Engineer: The target is an anti-sigma factor antagonist from Lentzea, or possibly one domain of it: MSAPLSSKPGDCVLRTHHHESVLVVNVSGEVDLATINPIANELIGLVTRRPHAVVVDLQTVTFLGSIGITLLLDAQEYAEQQGVPFATTAANRAVLRPLRLAGADRVLRPHATLPDAVSTVRAQIG

The starting design is an 87-residue minibinder: MSEEEKKKMEERAERALKAMEKDPNVKVVVKPIGDGNVKVKVENKNRKAASELALYLQILLEDKGIVKPIEIDSMEDLKKLVKELLK

This is the structural model for those sequences.
Amino acid sequence: MSAPLSSKPGDCVLRTHHHESVLVVNVSGEVDLATINPIANELIGLVTRRPHAVVVDLQTVTFLGSIGITLLLDAQEYAEQQGVPFATTAANRAVLRPLRLAGADRVLRPHATLPDAVSTVRAQIG
Amino acid sequence: MSEEEKKKMEERAERALKAMEKDPNVKVVVKPIGDGNVKVKVENKNRKAASELALYLQILLEDKGIVKPIEIDSMEDLKKLVKELLK
Repeated sequence: MSAPLSSKPGDCVLRTHHHESVLVVNVSGEVDLATINPIANELIGLVTRRPHAVVVDLQTVTFLGSIGITLLLDAQEYAEQQGVPFATTAANRAVLRPLRLAGADRVLRPHATLPDAVSTVRAQIG
Repeated sequence: MSEEEKKKMEERAERALKAMEKDPNVKVVVKPIGDGNVKVKVENKNRKAASELALYLQILLEDKGIVKPIEIDSMEDLKKLVKELLK
């Protein structure tokens, strides 16, 4: 399922695919006040469907604003409540720096690579 | 910070400031927390925009190496700080 692509300044694109029963949600572009609403609606909706597991792939995010960090933390908590294993993948400064500055890196603990994140959540599929 | 990154950050900061202007009441506190780092709190009725601006200020202050206390309680002074940090 491809996400709607259009947003105002600071375009952001969501794309999804499955990898070994894990729903991979790739986020590309800027995640901030201008782009957050469709991203939030789609991500929360995906978790609501209770996939076997979810990995949010942030490796092509070019900026992660405070509202995007809040979304990721809320999505992690919501996935936990729904019994859906959840992880994030990021290795880029555009994501890791905002996470560190907000103190969210200790909670989200993104994996350095997509295979590691997938492996981790697959181990949790009960 | 590259000129392209500065321009994008200017645009982000301007959007947050514009969103906050519906309530001109603002308080910004910057406190040093050691090791060249600062913590930034921005209070405004528009909590989402305030949180965005707090992050932008943390990034800009870190890039400039500014590690001193700052307190601001007006939108005019906040806009001046943002403009200065983007020079």

Where does it sit?

Analyst: All structures and outcomes here are computed rather than measured. The binder's first helix faces target loop residues Glu30, Asp32 and Phe63. Its second helix crosses the target's Gly65, Ser66 and Ile67 and reaches a helix bearing Arg97, Pro98, Arg100 and Leu101. Each candidate carries substitutions in the binder and is compared with the reference, the best design so far.

Engineer: What comes of methionine 9 to phenylalanine with serine 51 to glutamate?

Analyst: Predicted binding is greatly reduced. Met9, in the first helix, only grazes target Phe63, while Ser51, in the second, hydrogen-bonds to target Ser66. The candidate has no reliable placement. Glutamate may be too long for that close polar contact, but either substitution could be responsible.

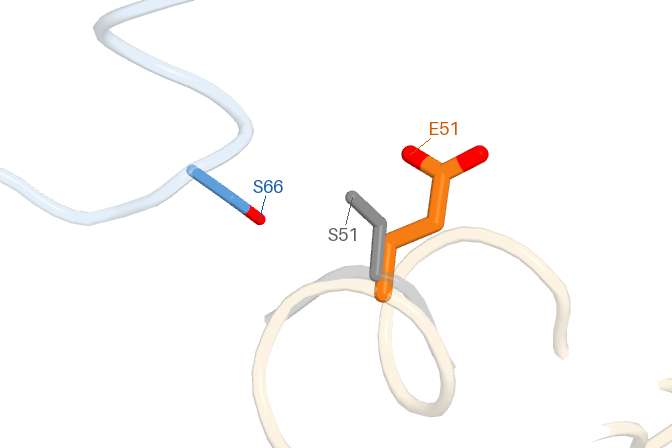
Serine 51 to glutamate beside target Ser66, with the old side chain gray, the new one orange and target residues blue. Here and below, any dashes link polar atoms that lie close in one sampled model; the text counts only contacts that most of the models share.

Engineer: And leucine 55 to glutamine with aspartate 63 to isoleucine?

Analyst: The pair is computed to be strongly unfavorable, and the docking becomes uncertain. Both sit in the second helix, where Leu55 rests against the target's Gly65, Ser66, Pro98 and Leu101, and Asp63 forms a salt bridge with its Arg97. Putting an amide on a largely nonpolar patch and removing a paired charge could each be costly.

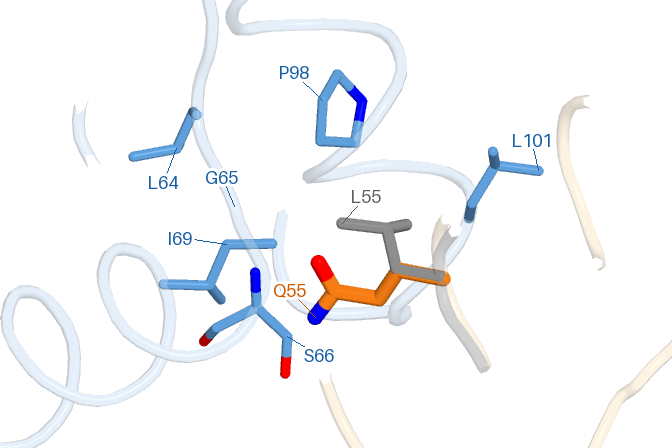
Leucine 55 to glutamine, overlaid near target Gly65, Ser66, Pro98 and Leu101.

Engineer: How about proline 32 to glutamate with aspartate 73 to asparagine?

Analyst: Predicted binding is improved, and this becomes the reference. Neither position, in the first strand and a loop respectively, keeps contact with the target before or after. The binder's Arg12 gains a salt bridge to target Asp32, but the contacts don't show how these substitutions would cause that.

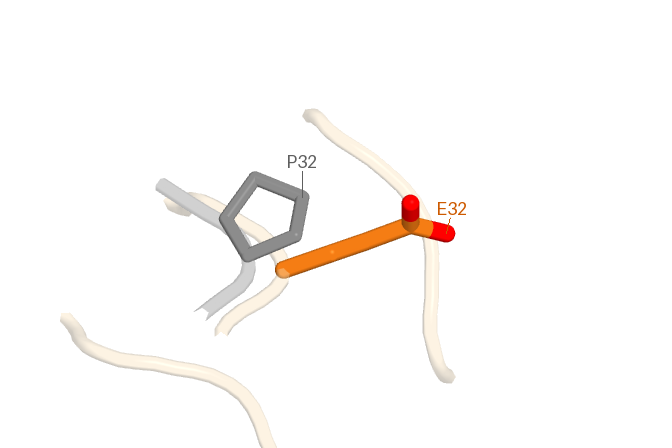
Proline 32 to glutamate, with no target residue near enough to draw.

Engineer: What does glutamine 58 to leucine do?

Analyst: It is computed to be favorable and is carried forward. Both side chains lie against target Leu101 from the second helix, and a hydrocarbon plausibly suits that partner better than an amide does. The gain comes even though the binder's Leu55 loses touch with Leu101 and Arg12 gives up its bridge to target Asp32.

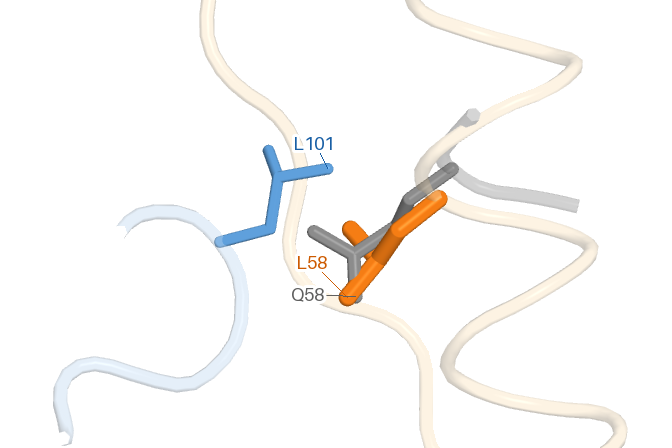
Glutamine 58 to leucine beside target Leu101.

Engineer: Suppose we take arginine 12 to valine?

Analyst: Predicted binding is sharply reduced. Valine keeps this first-helix position against target Phe63 but cannot replace the salt bridge to target Glu30. The binder's Ser51 and Glu52 also lose some hydrogen bonding to target Ser66, and Ile59 leaves Phe63. Arginine's reach and charge may help seat both helices.

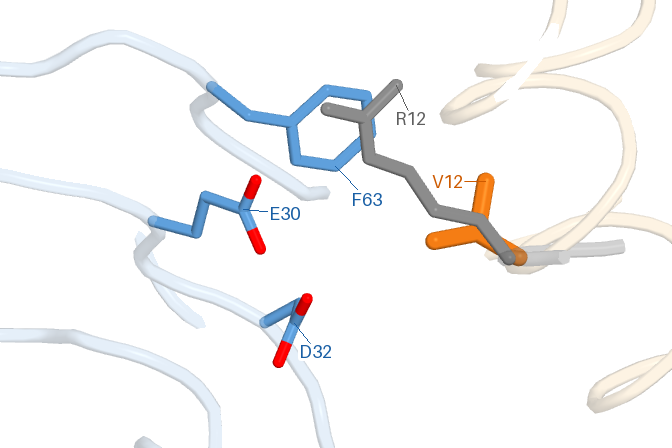
Arginine 12 to valine near target Glu30, Asp32 and Phe63.

Engineer: What about methionine 9 to phenylalanine with leucine 55 to phenylalanine?

Analyst: Together they are computed to be very unfavorable. In the reference, Met9 leans on target Phe63 and Leu55 covers target Gly65, Ser66 and Pro98. With both rings present, no dependable arrangement emerges. Crowding is possible, though it can't be assigned to either ring.

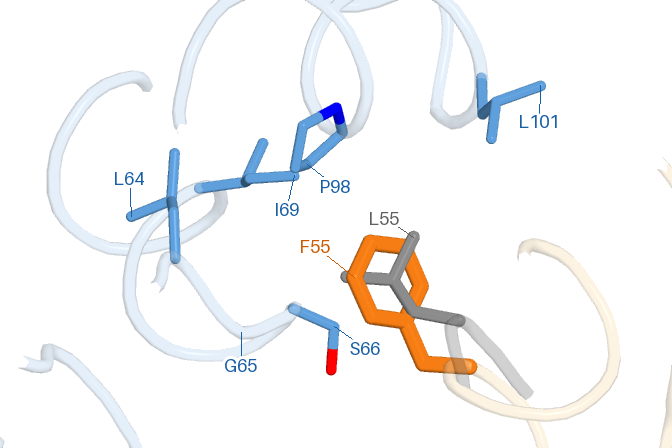
Leucine 55 to phenylalanine near target Gly65, Ser66, Pro98 and Leu101.

Engineer: And arginine 15 to serine with alanine 49 to glycine?

Analyst: Predicted binding is reduced. Arg15, in the first helix, bridges to target Asp32, and Ala49, in the second, brushes target Leu33; neither replacement holds a contact. Arg12 picks up Asp32, but Met9 and Ile59 leave target Phe63, and Ser51 loses a backbone hydrogen bond with target Ser66. The missing charge, glycine's tendency to loosen a helix, or both could account for it.

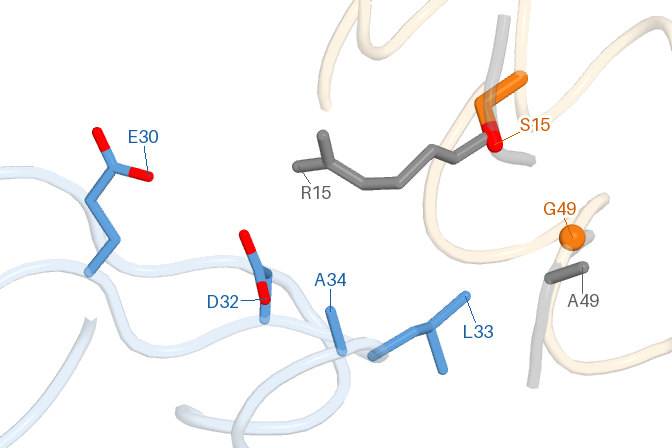
Arginine 15 to serine and alanine 49 to glycine near target Glu30, Asp32, Leu33 and Ala34.

Engineer: How does glutamate 52 to lysine with glutamate 62 to histidine fare?

Analyst: Predicted binding is heavily reduced, and the binder docks differently. Along the second helix, Glu52 nestles against target Leu33, Gly65, Ser66 and Ile67, hydrogen-bonding to the backbone of the last two, while Glu62 bridges to target Arg97 and Arg100. Lys52 keeps only Ile67, and His62 ends up on target Ile44 and Thr48. A carboxylate can accept hydrogen bonds from backbone amides and pair with arginines, so both losses may matter.

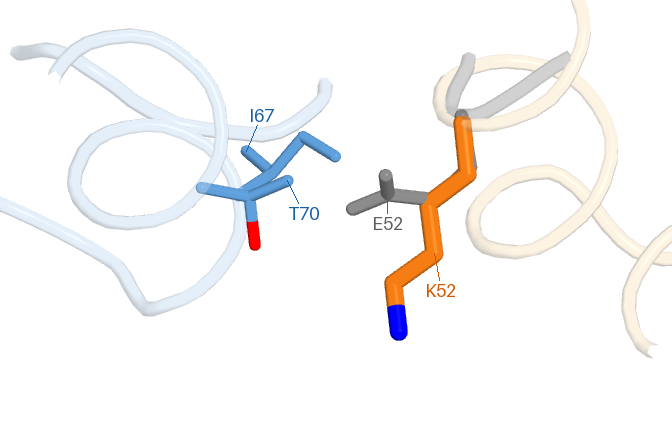
Glutamate 52 to lysine, overlaid near target Ile67 and Thr70.

Engineer: What if glutamate 52 to lysine comes with aspartate 63 to leucine?

Analyst: That is computed to be highly unfavorable, with no settled position on the target. Lysine's charged tip cannot accept the hydrogen bonds that Glu52 takes around target Ser66 and Ile67, and leucine cannot pair with target Arg97. Lys52 is a suspect in both candidates, but never appears alone.

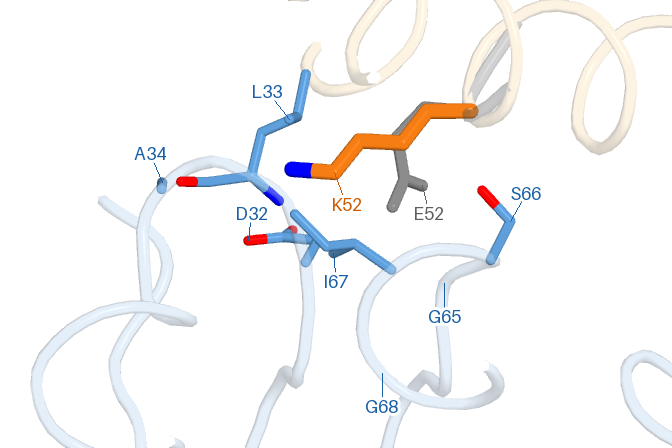
Glutamate 52 to lysine, overlaid near target Leu33, Gly65, Ser66 and Ile67.

Engineer: What happens with lysine 48 to arginine?

Analyst: Predicted binding is essentially unchanged, so the reference stays. Arginine keeps this second-helix position against target Ile67 and also reaches target Leu33. The two side chains are long and positive, and the extra contact appears to add little.

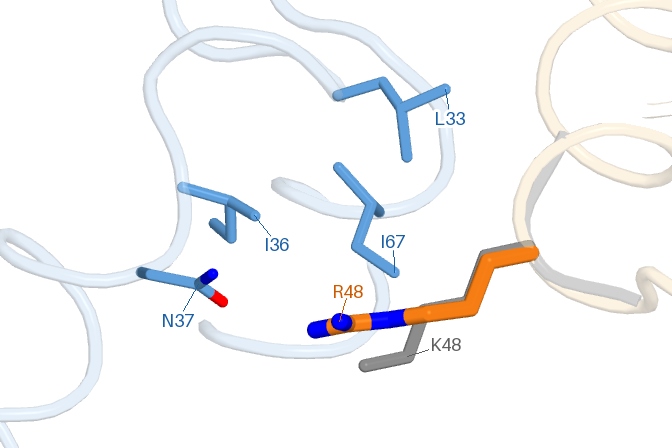
Lysine 48 to arginine near target Leu33, Ile36, Asn37 and Ile67.

Engineer: And leucine 55 to valine with tyrosine 56 to isoleucine?

Analyst: Predicted binding is much reduced, and the placement is unreliable. Leu55 covers target Gly65, Ser66 and Pro98, and its neighbor Tyr56 meets target Phe63. The replacements are smaller and branch next to the backbone, so they may fill these spaces poorly and suit the helix less well.

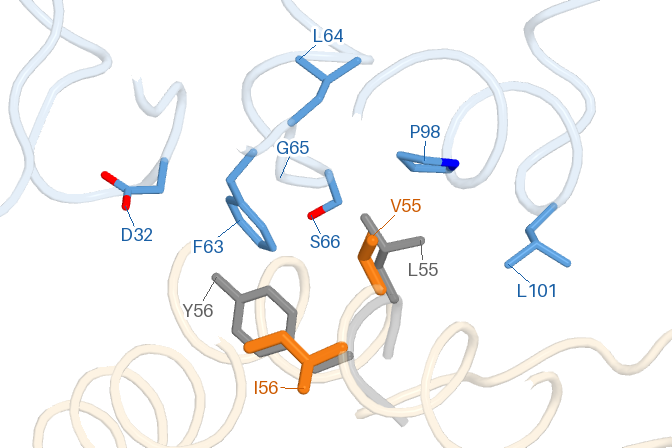
Leucine 55 to valine and tyrosine 56 to isoleucine near target Phe63, Gly65, Ser66 and Pro98.

Engineer: What does lysine 8 to tyrosine give?

Analyst: It is computed to be strongly unfavorable. The binder's Lys8, in the first helix, forms a salt bridge with target Glu30, and with tyrosine there the docking is left unresolved. A bulky, neutral ring presumably can't stand in for a flexible positive partner.

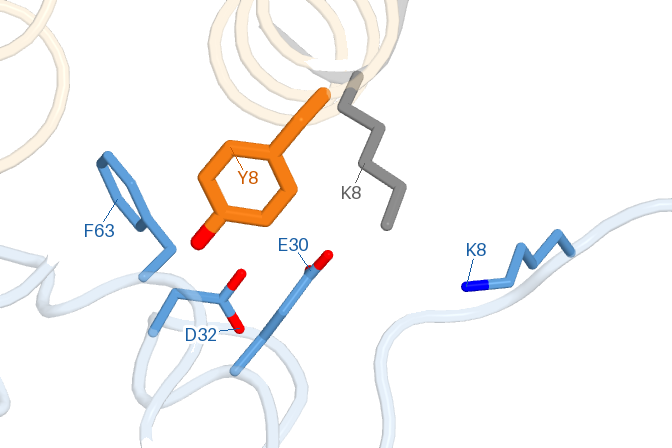
Lysine 8 to tyrosine, overlaid near the target's Glu30, Asp32, Phe63 and its own Lys8.

Engineer: How about leucine 55 to isoleucine?

Analyst: Predicted binding is greatly reduced. Leucine's fit over target Gly65, Ser66 and Pro98 gives way to no clear binding arrangement. These isomers have the same size and similar hydrophobicity, which points to shape: moving the branch toward the backbone may spoil the fit or strain the helix.

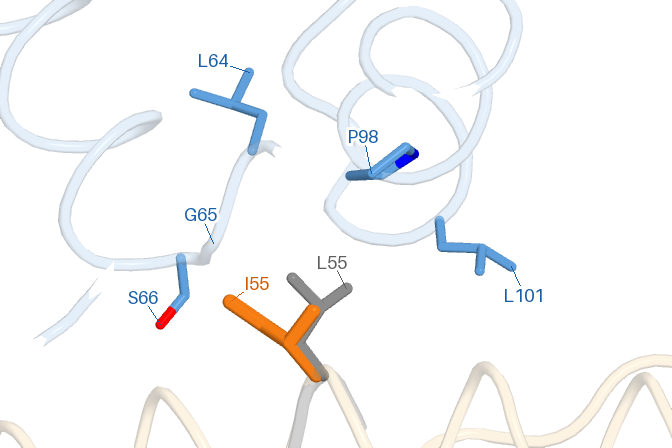
Leucine 55 to isoleucine, overlaid near target Gly65, Ser66, Pro98 and Leu101.

Engineer: And lysine 8 to arginine with isoleucine 59 to lysine?

Analyst: This combination is computed to be very unfavorable, with no trustworthy placement. Arginine retains the charge that pairs with target Glu30. Ile59, in the second helix, lies against target Phe63, Arg97 and Leu101, with a backbone hydrogen bond to Arg97. A positive lysine there seems the likelier problem, though the two effects aren't separated.

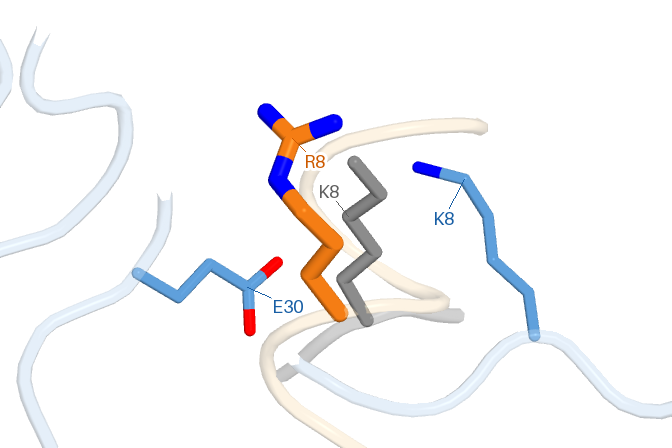
Lysine 8 to arginine, overlaid near the target's Glu30 and its own Lys8.

Engineer: What about glutamate 62 to aspartate?

Analyst: Predicted binding is about unchanged, and the reference keeps glutamate. The shorter acid still bridges to target Arg97 and touches target Leu101, but no longer pairs with target Arg100. Ser51 and Glu52 also lose some hydrogen bonding to target Ser66. Keeping the negative charge by Arg97 may be enough here.

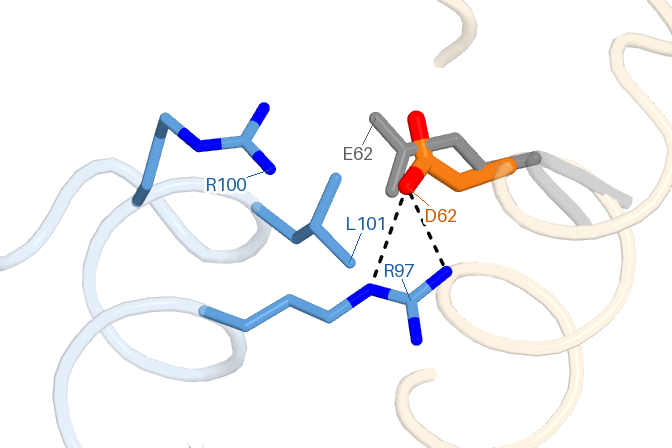
Glutamate 62 to aspartate near target Arg97, Arg100 and Leu101.

Engineer: How does alanine 19 to leucine with lysine 48 to aspartate do?

Analyst: Predicted binding is improved, making this the reference. Ala19, in the first helix, has no lasting target contact, whereas leucine just reaches target Leu33. Asp48 rests against target Ile67, as lysine does. The added nonpolar surface or the reversed charge might help, but such small contact changes don't explain the gain.

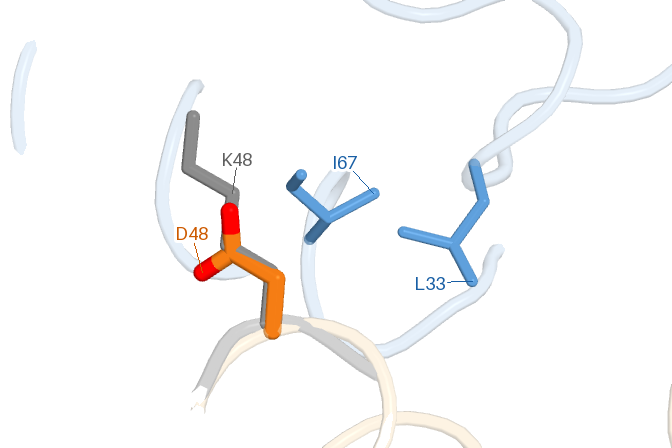
Lysine 48 to aspartate near target Leu33 and Ile67.

Engineer: And leucine 55 to phenylalanine with aspartate 63 to isoleucine?

Analyst: The pair is computed to be strongly unfavorable. Phe55 keeps leucine's contacts with target Gly65, Ser66 and Pro98 and adds target Ile69 and Ala102, while Ile63 trades the salt bridge to target Arg97 for a glancing touch. Glu62 gains contact with target Leu101, but Glu52 and Ile59 lose backbone hydrogen bonds with target Ser66 and Arg97, respectively. The ring may nudge the helix aside, or the lost charge may dominate.

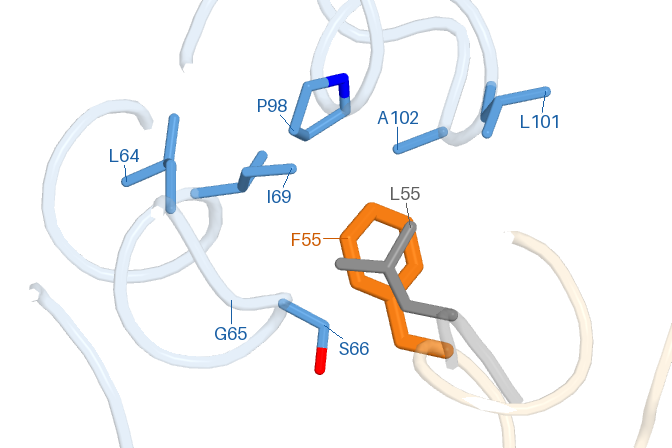
Leucine 55 to phenylalanine near target Gly65, Ser66, Ile69, Pro98 and Ala102.

Engineer: Which design comes out best overall?

Analyst: The one combining proline 32 to glutamate, aspartate 73 to asparagine, glutamine 58 to leucine, alanine 19 to leucine and lysine 48 to aspartate. Its predicted binding is greatly improved over the start, and its interface is modelled with confidence.

Its sequence is: MSEEEKKKMEERAERALKLMEKDPNVKVVVKEIGDGNVKVKVENKNRDAASELALYLLILLEDKGIVKPIEINSMEDLKKLVKELLK

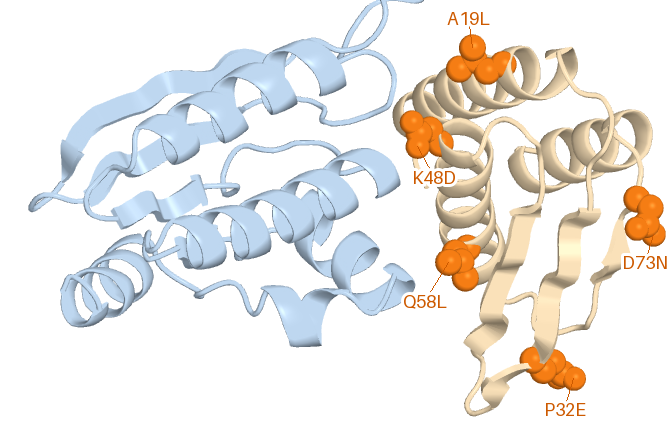
The final complex, with the target pale blue, the binder pale orange and side chains that differ from the start as orange spheres.

Engineer: So what does this target want from a binder?

Analyst: The predictions favor a closely fitted center between oppositely charged flanks. At the center, the binder's Leu55 covers target Gly65, Ser66 and Pro98, while Ser51 and Glu52 hydrogen-bond around target Ser66 and Ile67. Leu58 gives target Leu101 a nonpolar partner, and Met9, Tyr56 and Ile59 surround target Phe63.

On one flank, positive Lys8 and Arg12 pair with target Glu30, with Arg12 also reaching Asp32; Arg15 lies against target Ala34 in this design. On the other, acidic Glu62 and Asp63 meet target Arg97, and Glu62 also reaches Arg100. Position 62 tolerates either acid, and position 48 appears permissive.

The clearest things to avoid, each unfavorable alone in the predictions, are tyrosine at 8, valine at 12 and isoleucine at 55. Every candidate that replaces Leu55 fares much worse, whether or not it adds contacts. Lysine at 52 or 59 and nonpolar residues at 63 also look risky, although that evidence comes only from paired substitutions.